An isoleucine stands out from a helix otherwise rich in glutamates on the target, a DUF177 domain-containing protein from Actinomycetota. In the starting complex, side chains of a 72-residue helical minibinder gathered around it. Every structure here was computed, and the effect of each mutation was inferred from a model's rating of the predicted interface, with nothing measured.

Target sequence: MMSSPQTRALRINMVELLRHPGRGRTIEQEISAEDLGCQLGPGQFEIAGNVVVGVTAVAATDDIAVSGLVAIPWSGECRRCLKAISGVRNVDFDERFAPARDRDRLSSVDSELSLVEGDQIDLVEPIRETVMIETPTSVLCSDGCKGICDVCGVDRNEASCECVVVVRDERWAALDDLQLDD

Starting binder: GAAALAAFLRNMDLDELEELFEELKEEFKRQRKFFISHGYSRAERKEFADEFFAAIYLVRAEQRERFRKRRQ

This is the structural model for those sequences.
Amino acid sequence: MMSSPQTRALRINMVELLRHPGRGRTIEQEISAEDLGCQLGPGQFEIAGNVVVGVTAVAATDDIAVSGLVAIPWSGECRRCLKAISGVRNVDFDERFAPARDRDRLSSVDSELSLVEGDQIDLVEPIRETVMIETPTSVLCSDGCKGICDVCGVDRNEASCECVVVVRDERWAALDDLQLDD
Amino acid sequence: GAAALAAFLRNMDLDELEELFEELKEEFKRQRKFFISHGYSRAERKEFADEFFAAIYLVRAEQRERFRKRRQ
Repeated sequence: MMSSPQTRALRINMVELLRHPGRGRTIEQEISAEDLGCQLGPGQFEIAGNVVVGVTAVAATDDIAVSGLVAIPWSGECRRCLKAISGVRNVDFDERFAPARDRDRLSSVDSELSLVEGDQIDLVEPIRETVMIETPTSVLCSDGCKGICDVCGVDRNEASCECVVVVRDERWAALDDLQLDD
Repeated sequence: GAAALAAFLRNMDLDELEELFEELKEEFKRQRKFFISHGYSRAERKEFADEFFAAIYLVRAEQRERFRKRRQ
């Protein structure tokens, strides 16, 4: 995978940071869905622009805590009425990292550490996971959207129609024969 | 495999695909917590995570194809 300036900006020198416990390093970076590996293409929901990463890394004695916000701009179409809509989804980011070489010393006391195999923390994959988890499959323009009529195409939020949805289940025919009124 | 999953997804309607997608995300969150609590590194978890994201990608691809056809 080719490294880009955006992905390189999401790398943290873990060894250097651990030398200065309590000192924070703030990372503010925009990164495309392509560079994150979560580009979904057009459809009901897509990431619409760069994901905005704003996190602070602080080292303690044995680990580094990285916390902040990931802002996900999005666009899509309402799954019921197909109206174009857009917004920004803000998601908390909270991850802890430690050197993999310390695995035996640390694994018995702290199970929530992400182990790092080299000298650098790479935030791309954790941010990709966050974005993929927090991205919905579809969106509504409002919780009460009535949608469009499948027969005539009218937007039921704006007007009404007398179209009847045809039930394709032949069991309805059997119910007519049974006279369900008793 | 991926081909079997794709065939399975084609037999689901759009509501079922949305439900499956949400279930996959919740399952991933639960399994991520499990692997972290049992001391697995991010590298050791990566293969498992890649399987979930591959499944999510196939679900989203099927949903997008259904959405495209619905507009036609």

That isoleucine was the target's I133. The binder's second helix met it through K25, F28 and K29, while the third helix laid F53 against the same target helix and reached the loop around the target's L40. Each variant was compared with the reference, the best design up to that point.

The binder mutation E18→T was predicted to be tolerated. On the second helix, E18 had formed a salt bridge with the target's R79 and a hydrogen bond with S138, whereas the short, neutral threonine only grazed S138. The binder shifted and its E22 gained a hydrogen bond to the target's T137, which may have compensated. The starting design remained the reference.

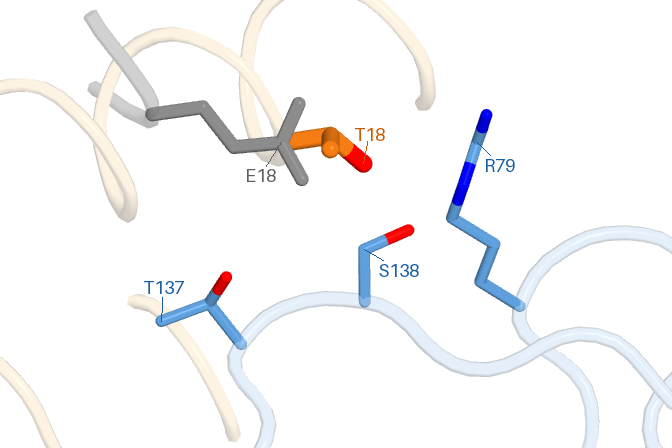
E18→T near target R79, T137 and S138, with the old side chain gray, the new one orange and target residues blue. Each close-up shows one of several predicted models, with close polar atoms joined by dashes; only those that persist from model to model count as bonds in the text.

With R70→Y, on the third helix, predicted binding was about the same. Arginine had paired with the target's D150, while tyrosine merely brushed D150 and L82. A new salt bridge between binder D15 and target R79 may have offset the loss. The mutation was not kept.

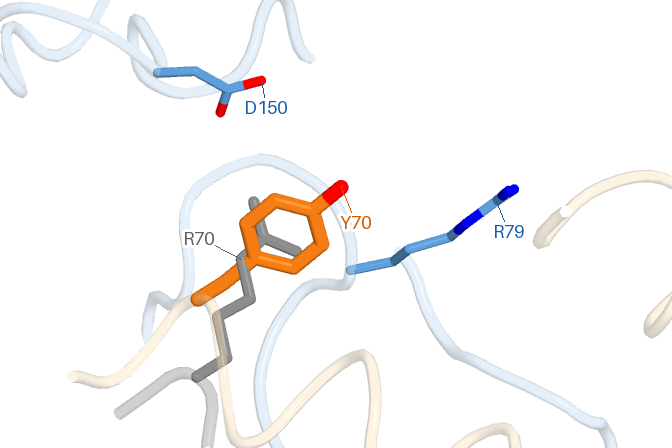
R70→Y with target R79 and D150.

R42→H made the binder more likely to bind, by the model. This third-helix arginine had hardly reached the target's P126. Histidine rested against E125 and P126 and formed a hydrogen bond with the target's E95. A compact ring with polar nitrogens can provide both surface contact and hydrogen bonding, which plausibly suited this spot better than a long, flexible chain. The variant became the reference.

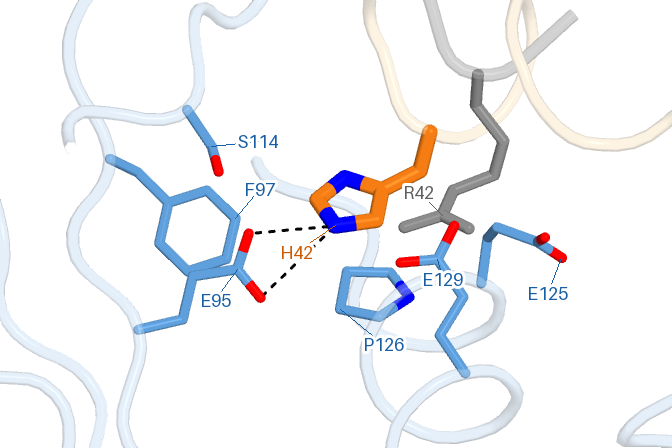
R42→H near target E95, E125 and P126, with the old binder superimposed on the new pose.

Predicted binding was weaker with F28→M. The phenylalanine, on the second helix, had leaned on the target's I133, and methionine touched both I133 and E129. Reaching another residue evidently did not make a better fit, perhaps because a rigid, flat ring covers the isoleucine better than a flexible chain does. F28 stayed.

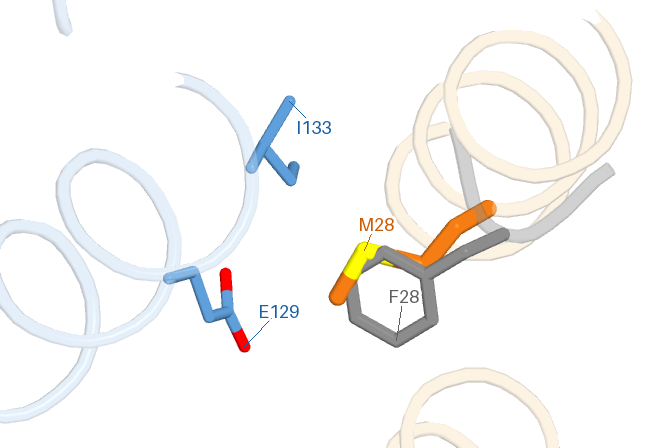
F28→M beside target E129 and I133.

One helical turn along, R32→K left predicted binding essentially unchanged. Lysine reproduced arginine's salt bridges with the target's E95 and E129, suggesting that either positive side chain could serve this acidic pair. The reference retained arginine.

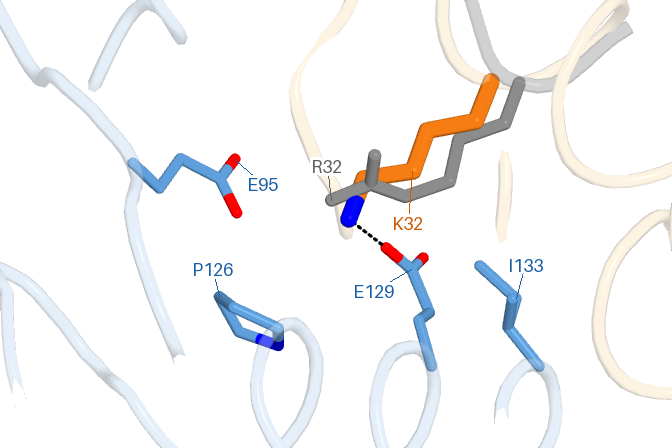
R32→K with target E95, P126, E129 and I133.

The variant carrying E16→D was about as likely to bind as the reference, by the model. Early in the second helix, E16 had lain against the target's W172 and hydrogen-bonded to it. Aspartate, one carbon shorter, made no lasting contact, so this interaction with the target's tail probably contributed little. The mutation was set aside.

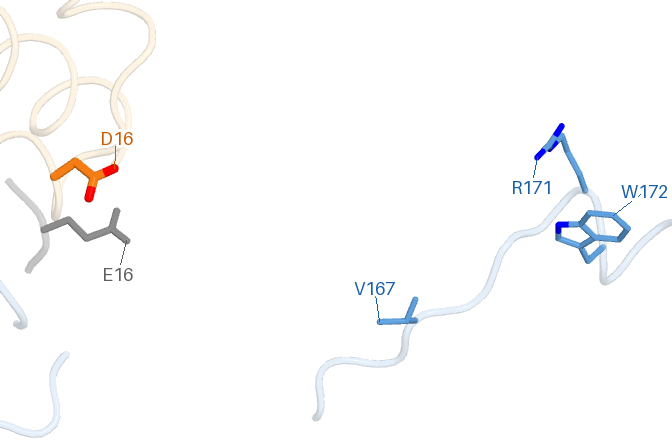
E16→D near target V167, R171 and W172.

K29→R was predicted to be tolerated. Both side chains lay against the target's I133, as their long hydrocarbon stems allow, and arginine added a hydrogen bond to its backbone. That bond brought no clear benefit, and the reference kept K29.

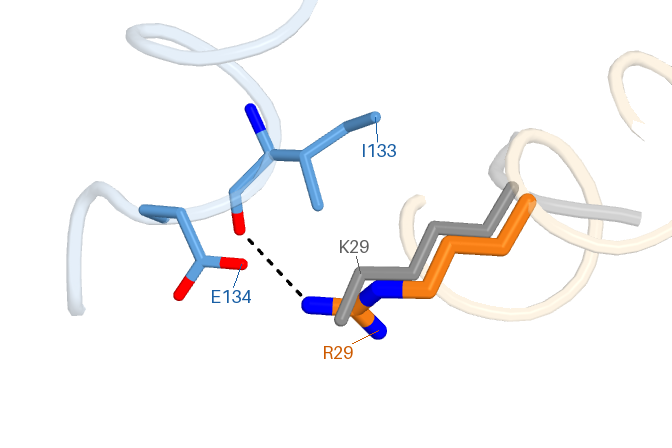
K29→R beside target I133 and E134.

On the third helix, Y57→F made little difference to predicted binding. Tyrosine had no consistent contact with the target in this reference, while phenylalanine, the same ring without its hydroxyl, settled against the target's L40 and G41. The new contact earned no advantage, and the mutation was not adopted.

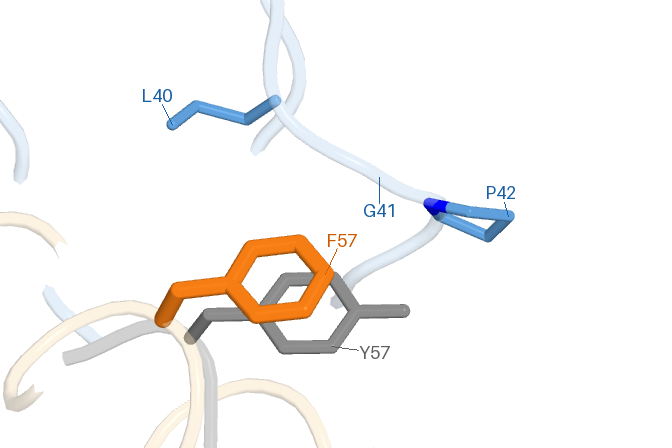
Y57→F next to target L40, G41 and P42.

I36→K was predicted to be advantageous. Late in the second helix, isoleucine had rested on the target's E112 and L113. Lysine kept the contact with E112 and added a salt bridge to E95, so a positive charge seems to have suited these acidic surroundings better than a purely hydrophobic group. Elsewhere, binder K25 exchanged its hydrogen bond to the target's I133 backbone for a salt bridge with E134, which may also have helped. This variant, carrying H42 and K36, became the reference.

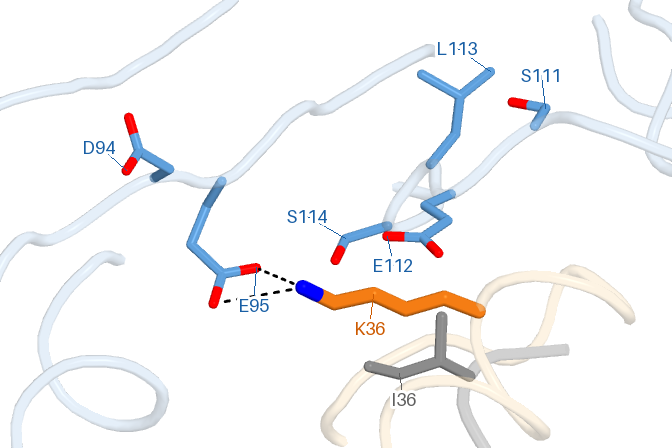
I36→K among target E95, S111, E112 and L113.

Predicted binding was much stronger with Y57→V. In the current reference, tyrosine lay against the target's G41 and P42, whereas valine met L40. Binder D15 also gained a salt bridge with the target's R79, although binder A61 lost a backbone hydrogen bond to P42. Phenylalanine had reached L40 in an earlier background without benefit, so that contact alone is an unlikely explanation. More plausibly, a small hydrophobic side chain let the helix sit more comfortably against the loop than either ring did. V57 was carried forward in the new reference.

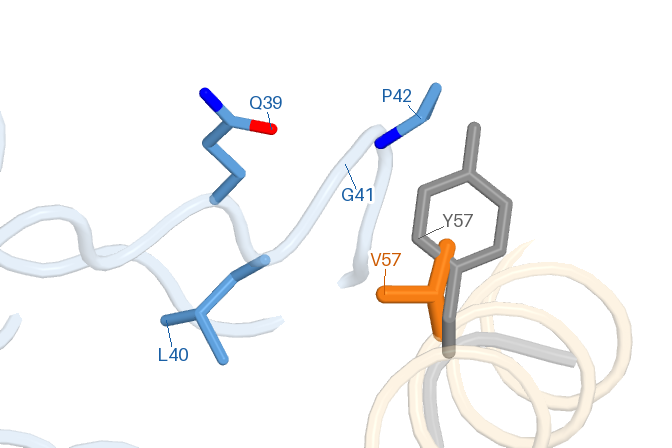
Y57→V beside target Q39, L40, G41 and P42.

At the next position, L58→V made the binder less likely to bind, by the model. Neither side chain had a persistent contact with the target, yet the salt bridges from binder K25 to target E134 and from binder K33 to target E112 disappeared. The effect was presumably indirect: valine is smaller and less favorable in a helix, and may have altered how the binder's helices fitted together. L58 was retained.

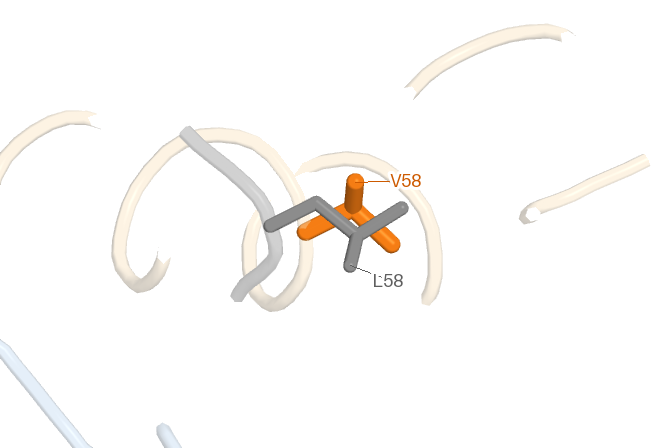
L58→V, with no target residue close enough to be drawn.

M12→F, in the loop between the first two helices, was predicted to be severely damaging. Neither residue engaged the target, so direct contacts do not explain the result. Binder K25 again lost its salt bridge to the target's E134, and binder E18 no longer rested against S138. A rigid ring may have fitted the binder's own fold poorly. The reference kept methionine.

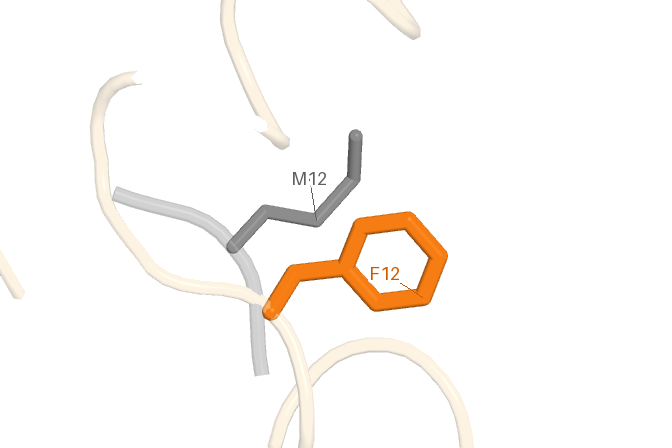
M12→F, with no target residue within drawing range.

For N11→D, at the end of the first helix, predicted binding stayed about level. Asparagine and aspartate are similar in shape and both stayed clear of the target, so the added charge apparently had little to act on. The reference was unchanged.

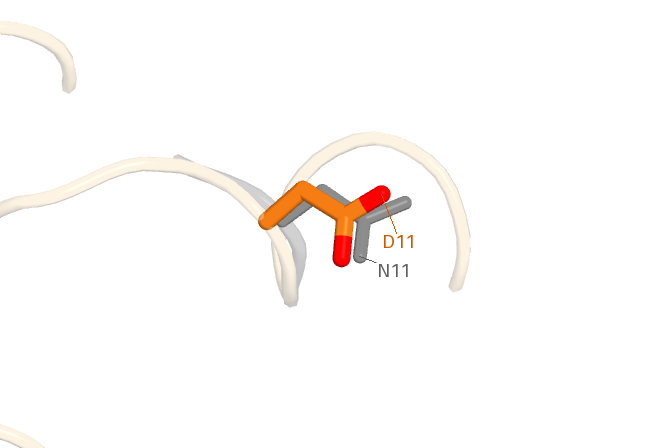
N11→D, with no target residue near enough to show.

F53→M gave much weaker predicted binding. From the third helix, the phenylalanine had spread across the target's R128, E129 and M132. Methionine kept E129 and M132 and reached I133 but left R128, and binder D50 lost its salt bridge to that arginine. As at position 28, a broad ring seems to have suited the target helix better than a flexible hydrophobic chain. F53 stayed.

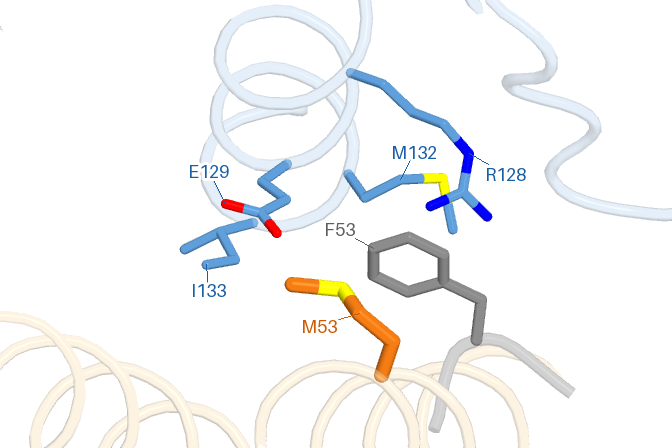
F53→M against target R128, E129, M132 and I133.

L14→E was predicted to be damaging. At the start of the second helix, leucine had only skimmed the target's R79, and glutamate formed no stable contact despite its complementary charge. The interface offers little explanation, though the leucine may have helped hold the binder's own structure together. The mutation was discarded.

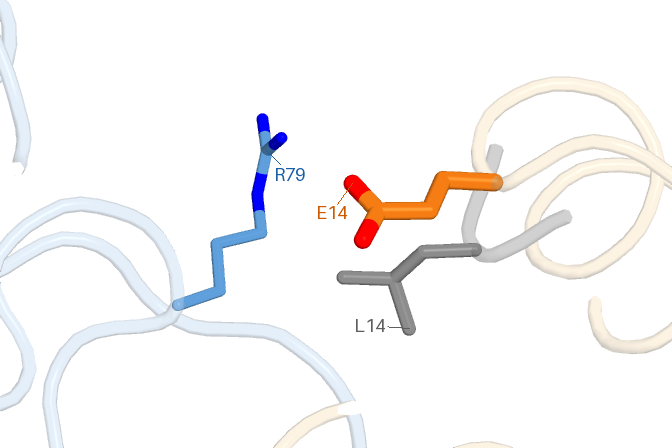
L14→E near target R79.

With K25→N, the binder was far less likely to bind, by the model. This second-helix lysine had laid its stem on the target's I133 and paired its charged tip with E134, despite the nearby positive R89. Short, neutral asparagine scarcely reached I133 and lost the salt bridge, and the pairings of binder D15 with target R79 and binder K33 with target E112 also vanished. Length and charge may both have mattered, but this variant could not separate them. K25 remained.

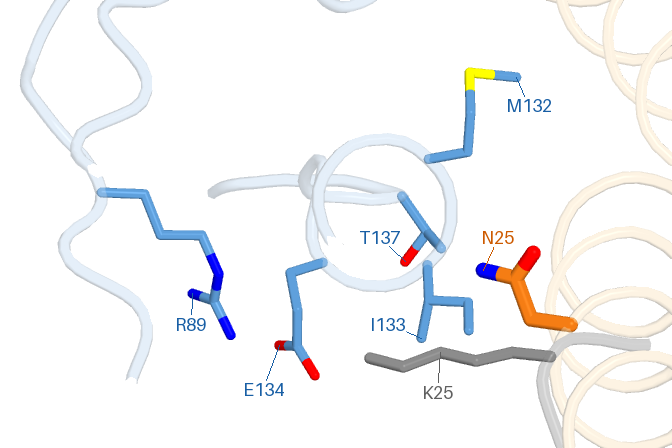
K25→N with target R89, I133 and E134.

The third-helix mutation D50→E was predicted to be tolerated. Both acids formed a salt bridge with the target's R128, although the longer glutamate also came near the like-charged E125. The extra reach offered no evident gain, and the reference kept D50.

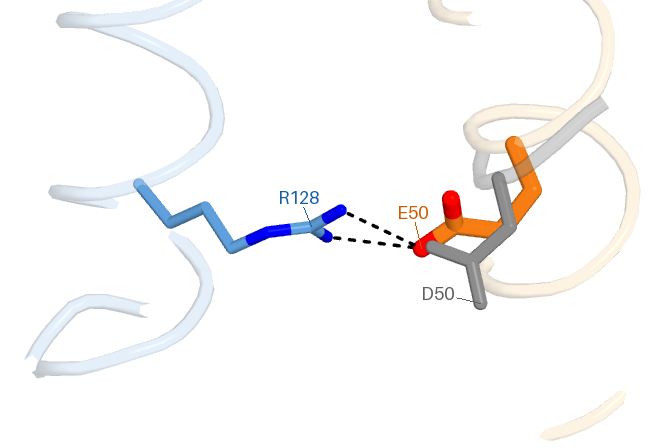
D50→E beside target R128.

Predicted binding changed little with K33→N. This second-helix lysine had paired with the target's E112, while asparagine found no regular partner, and binder R32 also lost its salt bridge to the target's E95. The same substitution that was so costly at position 25 was absorbed here, suggesting that salt bridges differed greatly in value. The mutation was not kept.

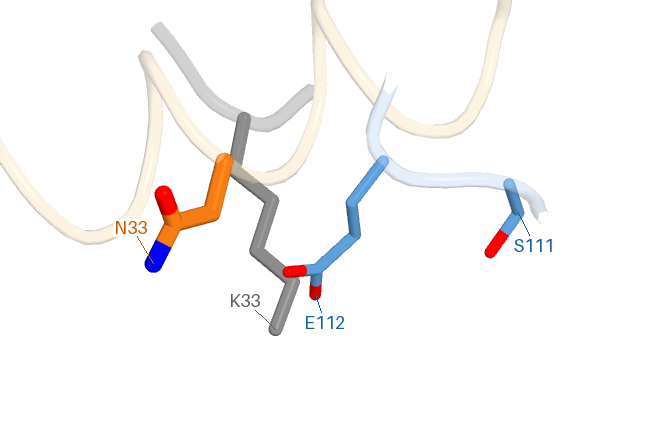
K33→N near target S111 and E112.

The best design overall combined R42→H, I36→K and Y57→V. Its predicted binding was much stronger than that of the starting design, and the model was confident in its interface.

Final binder: GAAALAAFLRNMDLDELEELFEELKEEFKRQRKFFKSHGYSHAERKEFADEFFAAIVLVRAEQRERFRKRRQ

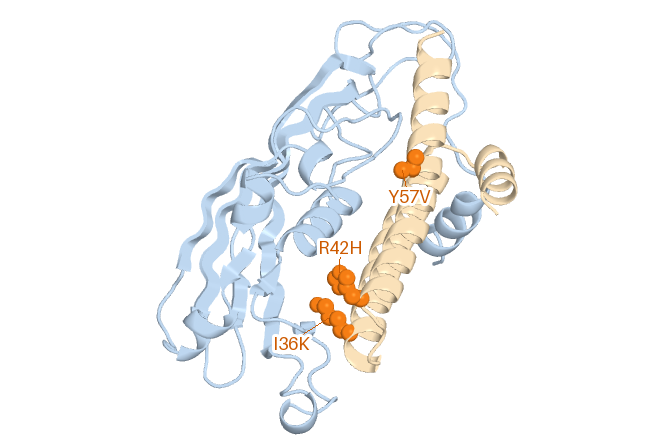
The final complex, with the target pale blue, the binder pale orange and the side chains that differ from the start as orange spheres.

For this target, the predictions favor aromatic rings at binder positions 28 and 53, covering the target helix from R128 to I133, and a long, positive side chain at 25 that spans I133 and E134. They favor lysine at 36, and accept lysine or arginine at 32, facing the acidic patch around the target's E95. Histidine is preferred to arginine at 42, and a small hydrophobic residue to a ring at 57, beside the target's L40. Binder F21, R60, R64, F67 and R71 also lined the interface but were never varied, while the charged contacts at 18, 33 and 70 could each be given up at little predicted cost. The predictions argue against methionine in place of F28 or F53, against a short neutral residue at 25, and against casually replacing M12, L14 or L58, which appear to support the interface while making little or no contact with the target.